A minibinder against an iron-only hydrogenase iron-sulfur protein

A phenylalanine on one helix of the target offers its ring to a binder, with two leucines nearby and the edge of a strand alongside. The target is the NAD(P)-dependent iron-only hydrogenase iron-sulfur protein from Proteinivoraceae, or possibly one domain of it, and the binder has 63 residues.

Target sequence: MKSLKELRELKEKALENLKLRNAPEGAKVRIHVGMGTCGIASGARDVFLGILEEINKKNLEGVSLIQVGCLGNCYEEPIVKVIYPDKEPEVYTKVNVEKGKEIVKNLKL

Starting binder: GPEWSFFIYIDNKKKKRGLIIETPKGPVPYELDSKEEALEAIEKMPEENREFAYEILEILLRQ

In silico complex, binder last:
């Protein structure tokens, strides 16, 4: 069983990762789902849930999923951005749930 | 203004899953060792965010 001190240190490290807007140690691919007002009205929450479900079902390693604010204009929403450490980000617009799941299936891990 | 948002990380190498809830007062991290703690945090959210938060938690706890 971890001591109270060890648990507090773990919490502090998690908070530091959030402040840097980075996944914890080991995450290599970051998926951002834009959750501006227009994005939510266009189904961005359902897209986020579909992506999360696919990541969880496939038990993927090295991936983080983040809800962020607006990533673009309303016409382009829902917007999903996939950020790789060694190449340019991939940006997808007008993403529906099925496309979101396809993005996860095609991740280059 | 500040919005309620969710940062989820899944680190299967370390067997860790985490939910970080950004609140108007700052981020609050939860390790998903106990759903009771996560459920209590969700109950403190604005009503419009709770359904989304419950759906996220349900997916994370499917194991």
């Amino acid at each position: 069983m971890k001591s109270l001190k060890e648990l507090r240190e773990l919490k502090e490290k998690a908070l530091e990762n959030l402040k840097l807007r980075n996944a914890p140690e080991g995450a290599k691919v970051r998926i951002h789902v834009g959750m501006g007002t227009c994005g939510i009205a266009s189904g961005a929450r359902d897209v986020f849930l579909g992506i999360l479900e696919e990541i969880n079902k496939k038990n993927l390693e090295g991936v983080s999923l983040i809800q962020v604010g607006c990533l673009g204009n309303c016409y382009e929403e829902p917007i999903v951005k996939v950020i790789y450490p060694d190449k340019e980000p991939e940006v997808y617009t007008k993403v529906n749930v099925e496309k979101g799941k396809e993005i996860v299936k095609n991740l280059k891990l | 203004g500040p919005e309620w948002s969710f940062f989820i990380y899944i680190d299967n190498k370390k067997k860790k899953r985490g939910l970080i809830i950004e609140t108007p007062k700052g981020p609050v991290p939860y390790e998903l060792d106990s759903k009771e703690e996560a459920l209590e945090a969700i109950e403190k959210m604005p009503e419009e965010n709770r359904e989304f938060a419950y759906e996220i938690l349900e997916i994370l706890l499917r194991q």

That phenylalanine, target F48, meets I8 from the binder's first strand and F52 and I56 from its second helix. The same strand pairs with the backbone of target L65 and Q67. All structures here are computed, as is every verdict on binding, and none is measured. Each round is compared with the reference, the best design so far.

The first round makes the substitution F7Y in the binder's first strand, and binding is predicted to stay about the same. The phenylalanine lies against target L18 and I66, whereas the tyrosine, in a shifted pose, keeps only I66. The added hydroxyl brings no evident benefit, and the starting design remains the reference.

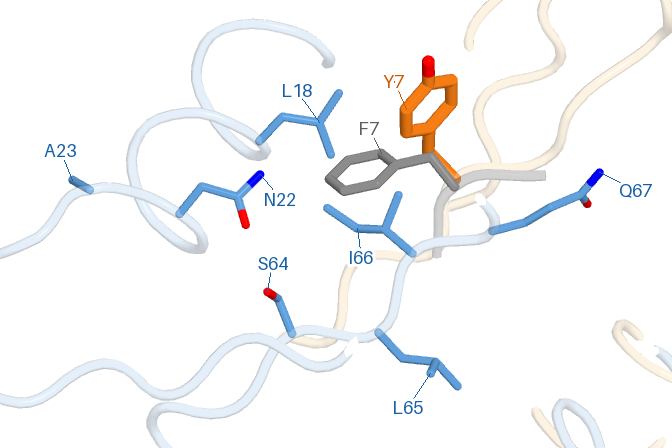
Binder F7Y beside target L18, N22, A23 and S64 to Q67, with the old side chain gray, the new one orange and target residues blue. Throughout, dashed lines are the polar contacts of just the one model drawn; a bond that most other predictions lack is treated as absent in the text.

Pairing F7Y with P29A, in the binder's third strand, is predicted to improve binding greatly. Where the proline touches target K11, the alanine meets target A14 and L18. The binder settles differently, with its Y7 against target S64 and I66, its Y9 reaching target A27 and G62, and its F6 backbone gaining a hydrogen bond to target Q67. Since F7Y alone is neutral, the gain appears to need P29A, by itself or together with the tyrosine. Proline lacks a backbone NH and fits strands poorly, so its removal may let the sheet relax. Both substitutions enter the reference.

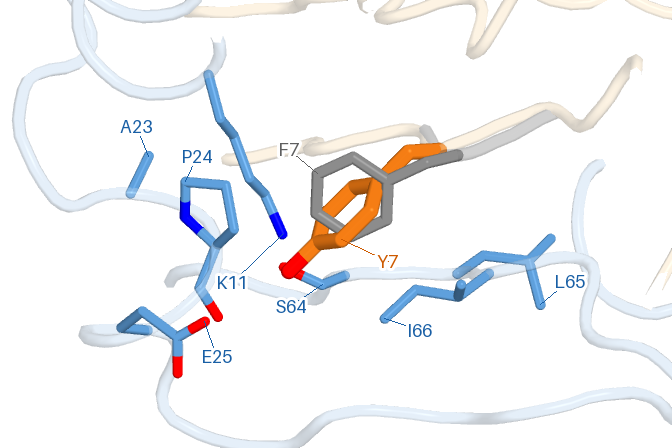
Binder F7Y, made together with P29A, near target K11, A23 to E25 and S64 to I66.

G18L, in the binder's second strand, is predicted to improve binding. The glycine only grazes target L20, while the leucine rests on target P24. Covering that nonpolar ring may help, as may replacing a flexible glycine within a sheet. The gain comes although binder E48 and N49 lose their hydrogen bonds to target R45, and G18L is carried forward.

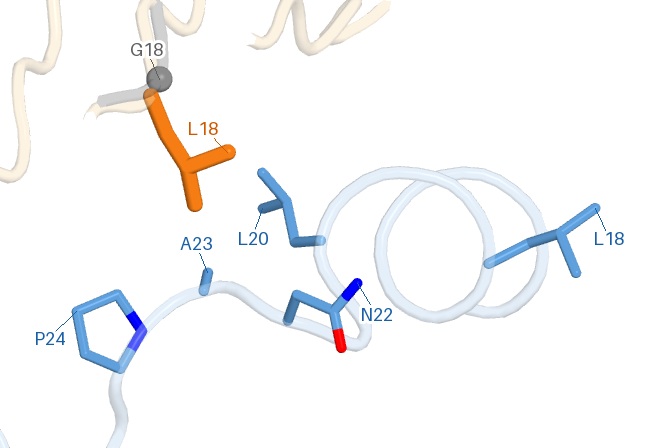
Binder G18L with target L18, L20 and N22 to P24.

The next round combines L18F, at that same binder position, with F52H in the second helix, and is predicted to impair binding severely. In the reference, binder L18 touches target P24, and binder F52 lies among target M35, R45, F48 and L49. The variant cannot be placed reliably on the target. A polar histidine may suit that largely hydrophobic patch poorly, or the new phenylalanine may be too bulky, but the effects cannot be separated. Neither is kept.

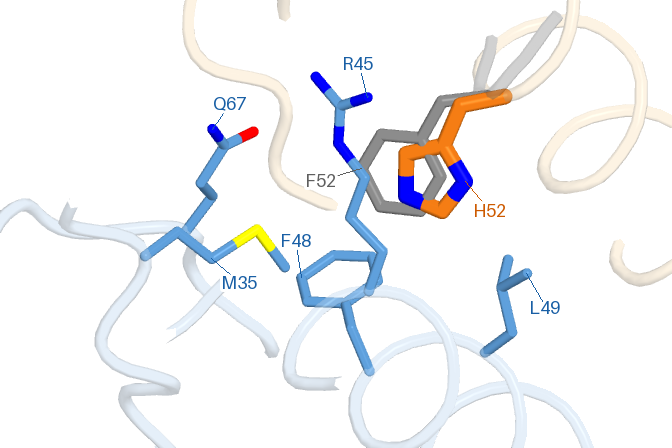
Binder F52H, overlaid on the reference pose, with target M35, R45, F48, L49 and Q67.

Together, W4H and Y9M in the binder's first strand are predicted to impair binding greatly. Tryptophan and histidine alike only brush target Q67. The tyrosine, however, lies against target P24, A27 and G62, while the methionine meets target L18 and N22 in an altered pose. Binder I8 leaves target F48, and binder Y7 loses a hydrogen bond to target S64. These changes cast suspicion on Y9M without isolating it, and the reference stands.

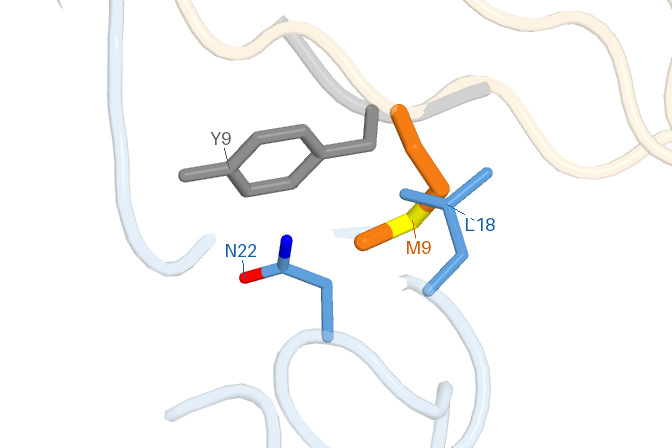
Binder Y9M near target L18 and N22, with the reference binder overlaid on the new pose.

With Y9N alone, a large impairment of binding is predicted. The asparagine finds no lasting partner in place of the tyrosine's contacts with target P24, A27 and G62. The binder moves, and its F6, Y7 and I10 lose hydrogen bonds to target Q67, S64 and V63, respectively. A broad ring here probably steadies the strand pairing in a way that neither asparagine nor methionine can. The tyrosine stays.

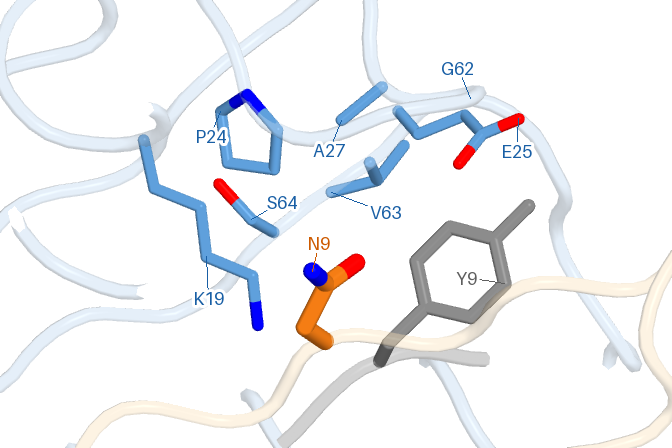
Binder Y9N among target K19, P24, E25, A27 and G62 to S64.

P27A in the binder's third strand and I59V in its second helix are jointly predicted to impair binding. The alanine reaches target L15, where the proline has no stable contact, and binder Y9 gains contact with target G26. The valine keeps the isoleucine's contacts with target L52 and E53 and its backbone hydrogen bond to target N56, but no longer packs against L49 or N56. Thinner coverage of the target helix is a plausible cause, though P27A may contribute. Both are dropped.

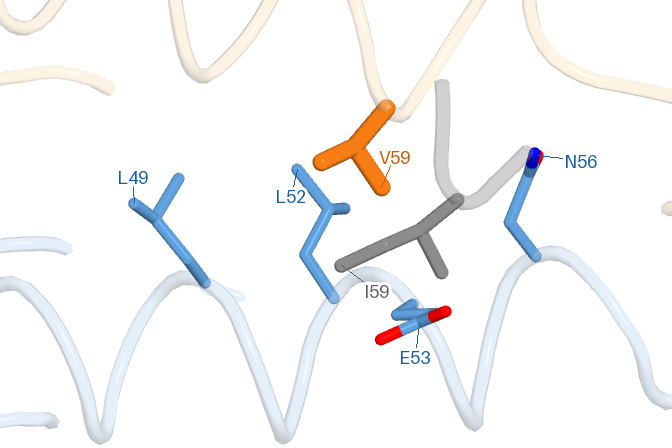
Binder I59V facing target L49, L52, E53 and N56.

A round with R17E in the binder's second strand and I59M in its second helix is predicted to impair binding sharply. In the reference, both original residues hydrogen-bond to target N56, and the isoleucine also covers target L49, L52 and E53. No dependable pose emerges for the variant. Glutamate is shorter than arginine and opposite in charge, and methionine is more flexible than isoleucine, so either could unsettle this region. The reference is unchanged.

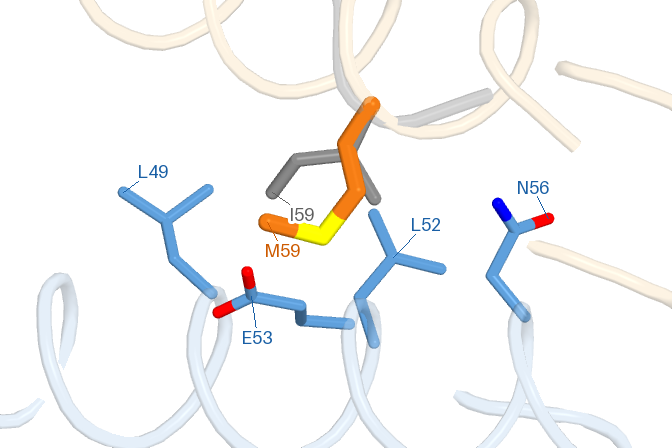
Binder I59M, overlaid on the reference pose, with target L49, L52, E53 and N56.

E40K, in the binder's first helix, leaves predicted binding essentially unchanged. Neither side chain has a persistent contact with the target, which probably explains why the charge reversal is tolerated. It is not adopted.

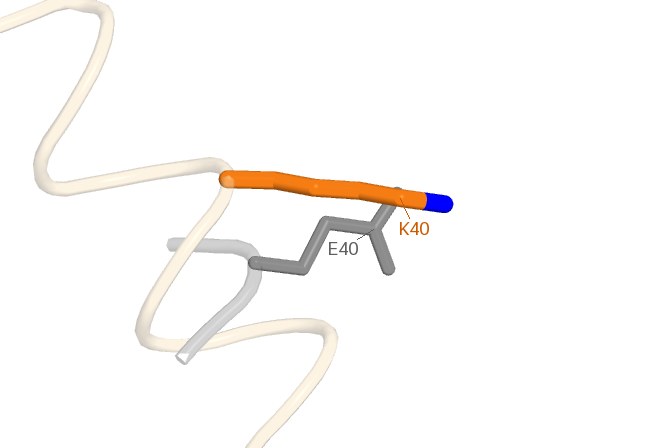
Binder E40K, with no target residue near enough to be drawn.

Placing D11Y in the binder's first strand is predicted to impair binding. The aspartate fits against target E61 and G62 and hydrogen-bonds to the G62 backbone. The tyrosine instead meets target L10 as the binder shifts, gaining contacts around target L7, L10 and K11 but losing hydrogen bonds to target S64 and Q67. A short polar side chain seems better matched to the exposed backbone of the target loop, and the aspartate is retained.

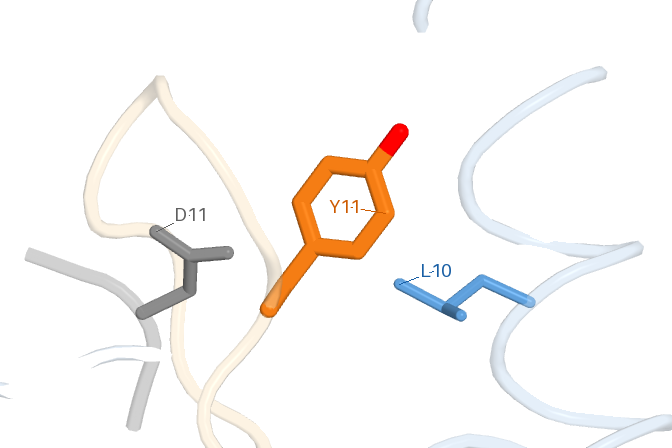
Binder D11Y near target L10, with the reference binder overlaid on the new pose.

After I56L in the binder's second helix, binding is predicted to be much as before. Leucine touches target F48 and L52 just as isoleucine does, and the backbone of binder E48 regains its hydrogen bond to target R45. The patch apparently accepts either branching pattern in a hydrophobic side chain of this size. The reference keeps isoleucine.

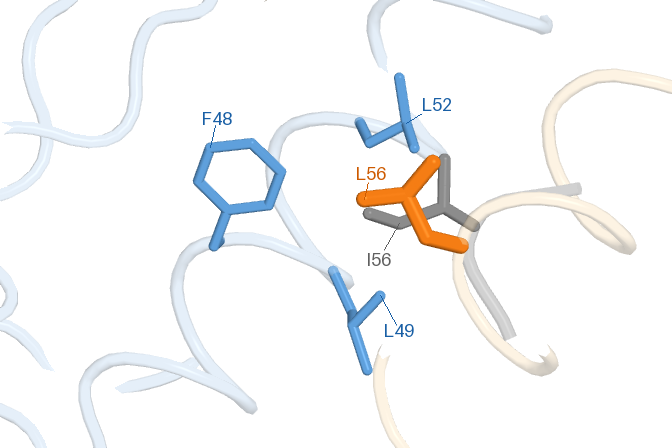
Binder I56L beside target F48, L49 and L52.

F52L, in the same binder helix, is predicted to preserve binding. The leucine holds on to target R45 and L49 but gives up the ring's contacts with target M35 and F48. As the pose changes, binder S5 and F6 lose contacts with target Q67, while binder L60 gains one with target N56. The contacts do not readily explain why these losses cost so little. The substitution is not carried forward.

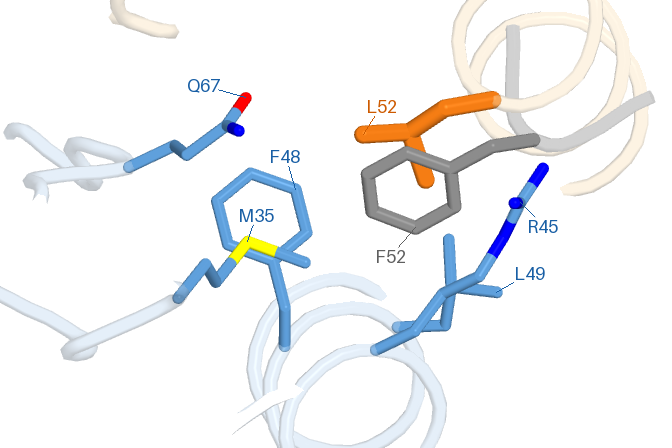
Binder F52L with target M35, R45, F48, L49 and Q67.

Combining F6L and K16E, in the binder's first and second strands, is predicted to impair binding. Binder F6 hydrogen-bonds through its backbone to target Q67, which the leucine scarcely reaches. Binder S5 also loses that partner, and binder Y7 loses its hydrogen bond to target S64. Binder position 16 has no lasting target contact in either form. The strand pairing may be loosened, but an effect of the charge reversal cannot be excluded, and both substitutions are set aside.

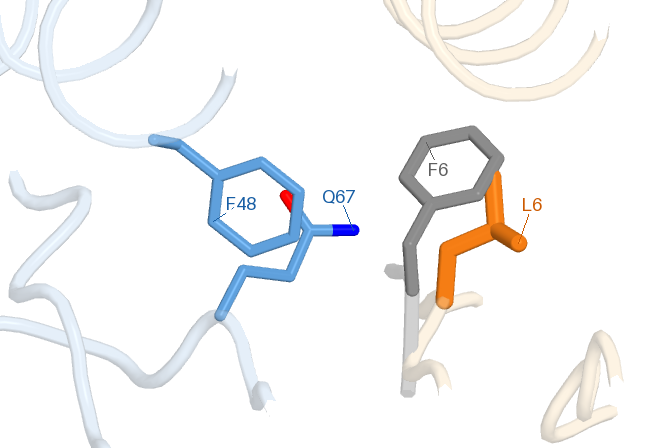
Binder F6L near target F48 and Q67.

On its own, F6A is predicted to impair binding severely. The binder no longer takes up a reliable pose. The phenylalanine's hydrogen bonds to target Q67 use backbone atoms that alanine also has, so they do not explain the result directly. The ring may support the binder's fold and hold the strand in position, a role that leucine might fill only partly. Binder F6 stays.

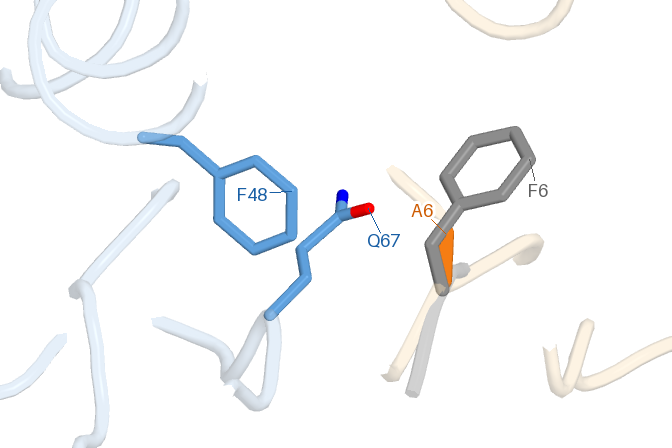
Binder F6A, overlaid on the reference pose, with target F48 and Q67.

For L32E, in a binder loop, the prediction is a large improvement in binding. Neither residue makes a sustained contact with the target. The backbone of binder E48 regains its hydrogen bond to target R45, but that bond also appears with I56L to no benefit, so the contacts leave the gain unexplained. Glutamate may simply suit the loop better if it faces water. This variant becomes the reference.

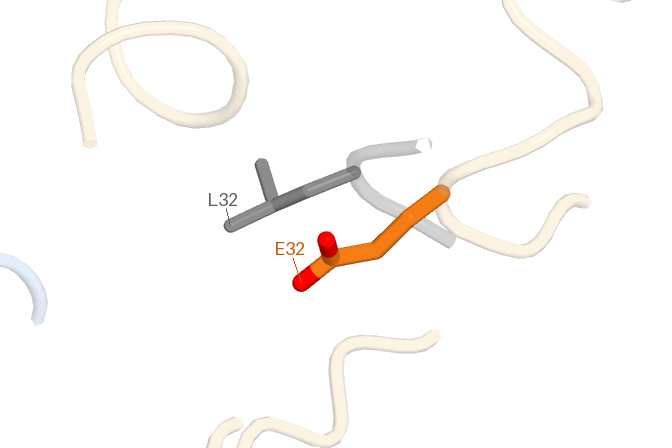
Binder L32E, with no target residue close enough to appear.

The substitution I10H, in the binder's first strand, is predicted to impair binding greatly. The isoleucine lies against target I55 and N56 and pairs with the backbone of target V63. The histidine does neither and meets target E61 in a shifted pose. Binder Y9 loses target A27 and G62, and new contacts, including a salt bridge from binder K15 to target E61, do not appear to compensate. A nonpolar, beta-branched residue probably serves both strand geometry and packing here, and the isoleucine is kept.

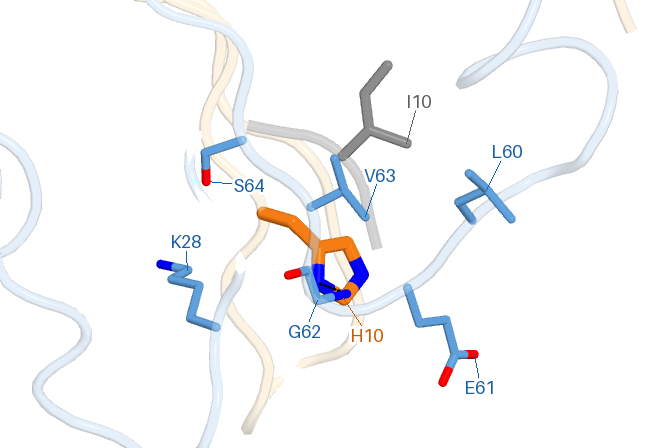
Binder I10H near target K28 and L60 to S64, with the reference binder overlaid on the new pose.

The best design overall carries F7Y, G18L, P29A and L32E. Its interface is modelled with confidence, and it is predicted to bind far better than the starting design.

Final binder: GPEWSFYIYIDNKKKKRLLIIETPKGPVAYEEDSKEEALEAIEKMPEENREFAYEILEILLRQ

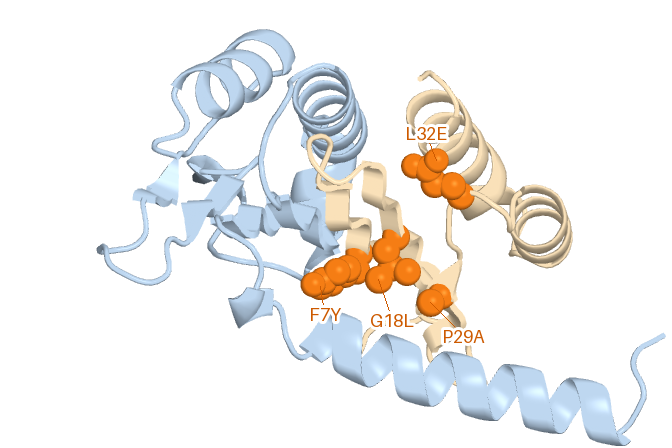
The whole final complex, with the target pale blue, the binder pale orange and side chains that differ from the start as orange spheres.

Against this target, the predictions favor a binder strand whose positions 6, 8 and 10 pair with the backbone of target Q67, L65 and V63. Along that strand they favor aromatic rings at 6 and 9, a branched hydrophobic residue at 10 and a short polar one at 11, with binder I8 covering target F48 and L52. Binder positions 52, 56 and 59 present hydrophobic side chains to the target helix around F48, L49 and L52, and leucine is tolerated at either of the first two. Polar contacts border this patch, from binder N12 and R17 to target N56 and from binder R62 to target E53.

Behind the interface, the predictions favor leucine over glycine at binder position 18, alanine over proline at 29 alongside Y7, and glutamate at 32. They disfavor removing the ring at binder position 6 or 9, or placing histidine at 10 or tyrosine at 11. Histidine at binder position 52, glutamate at 17 and valine or methionine at 59 also warrant caution, though each is seen only together with another substitution.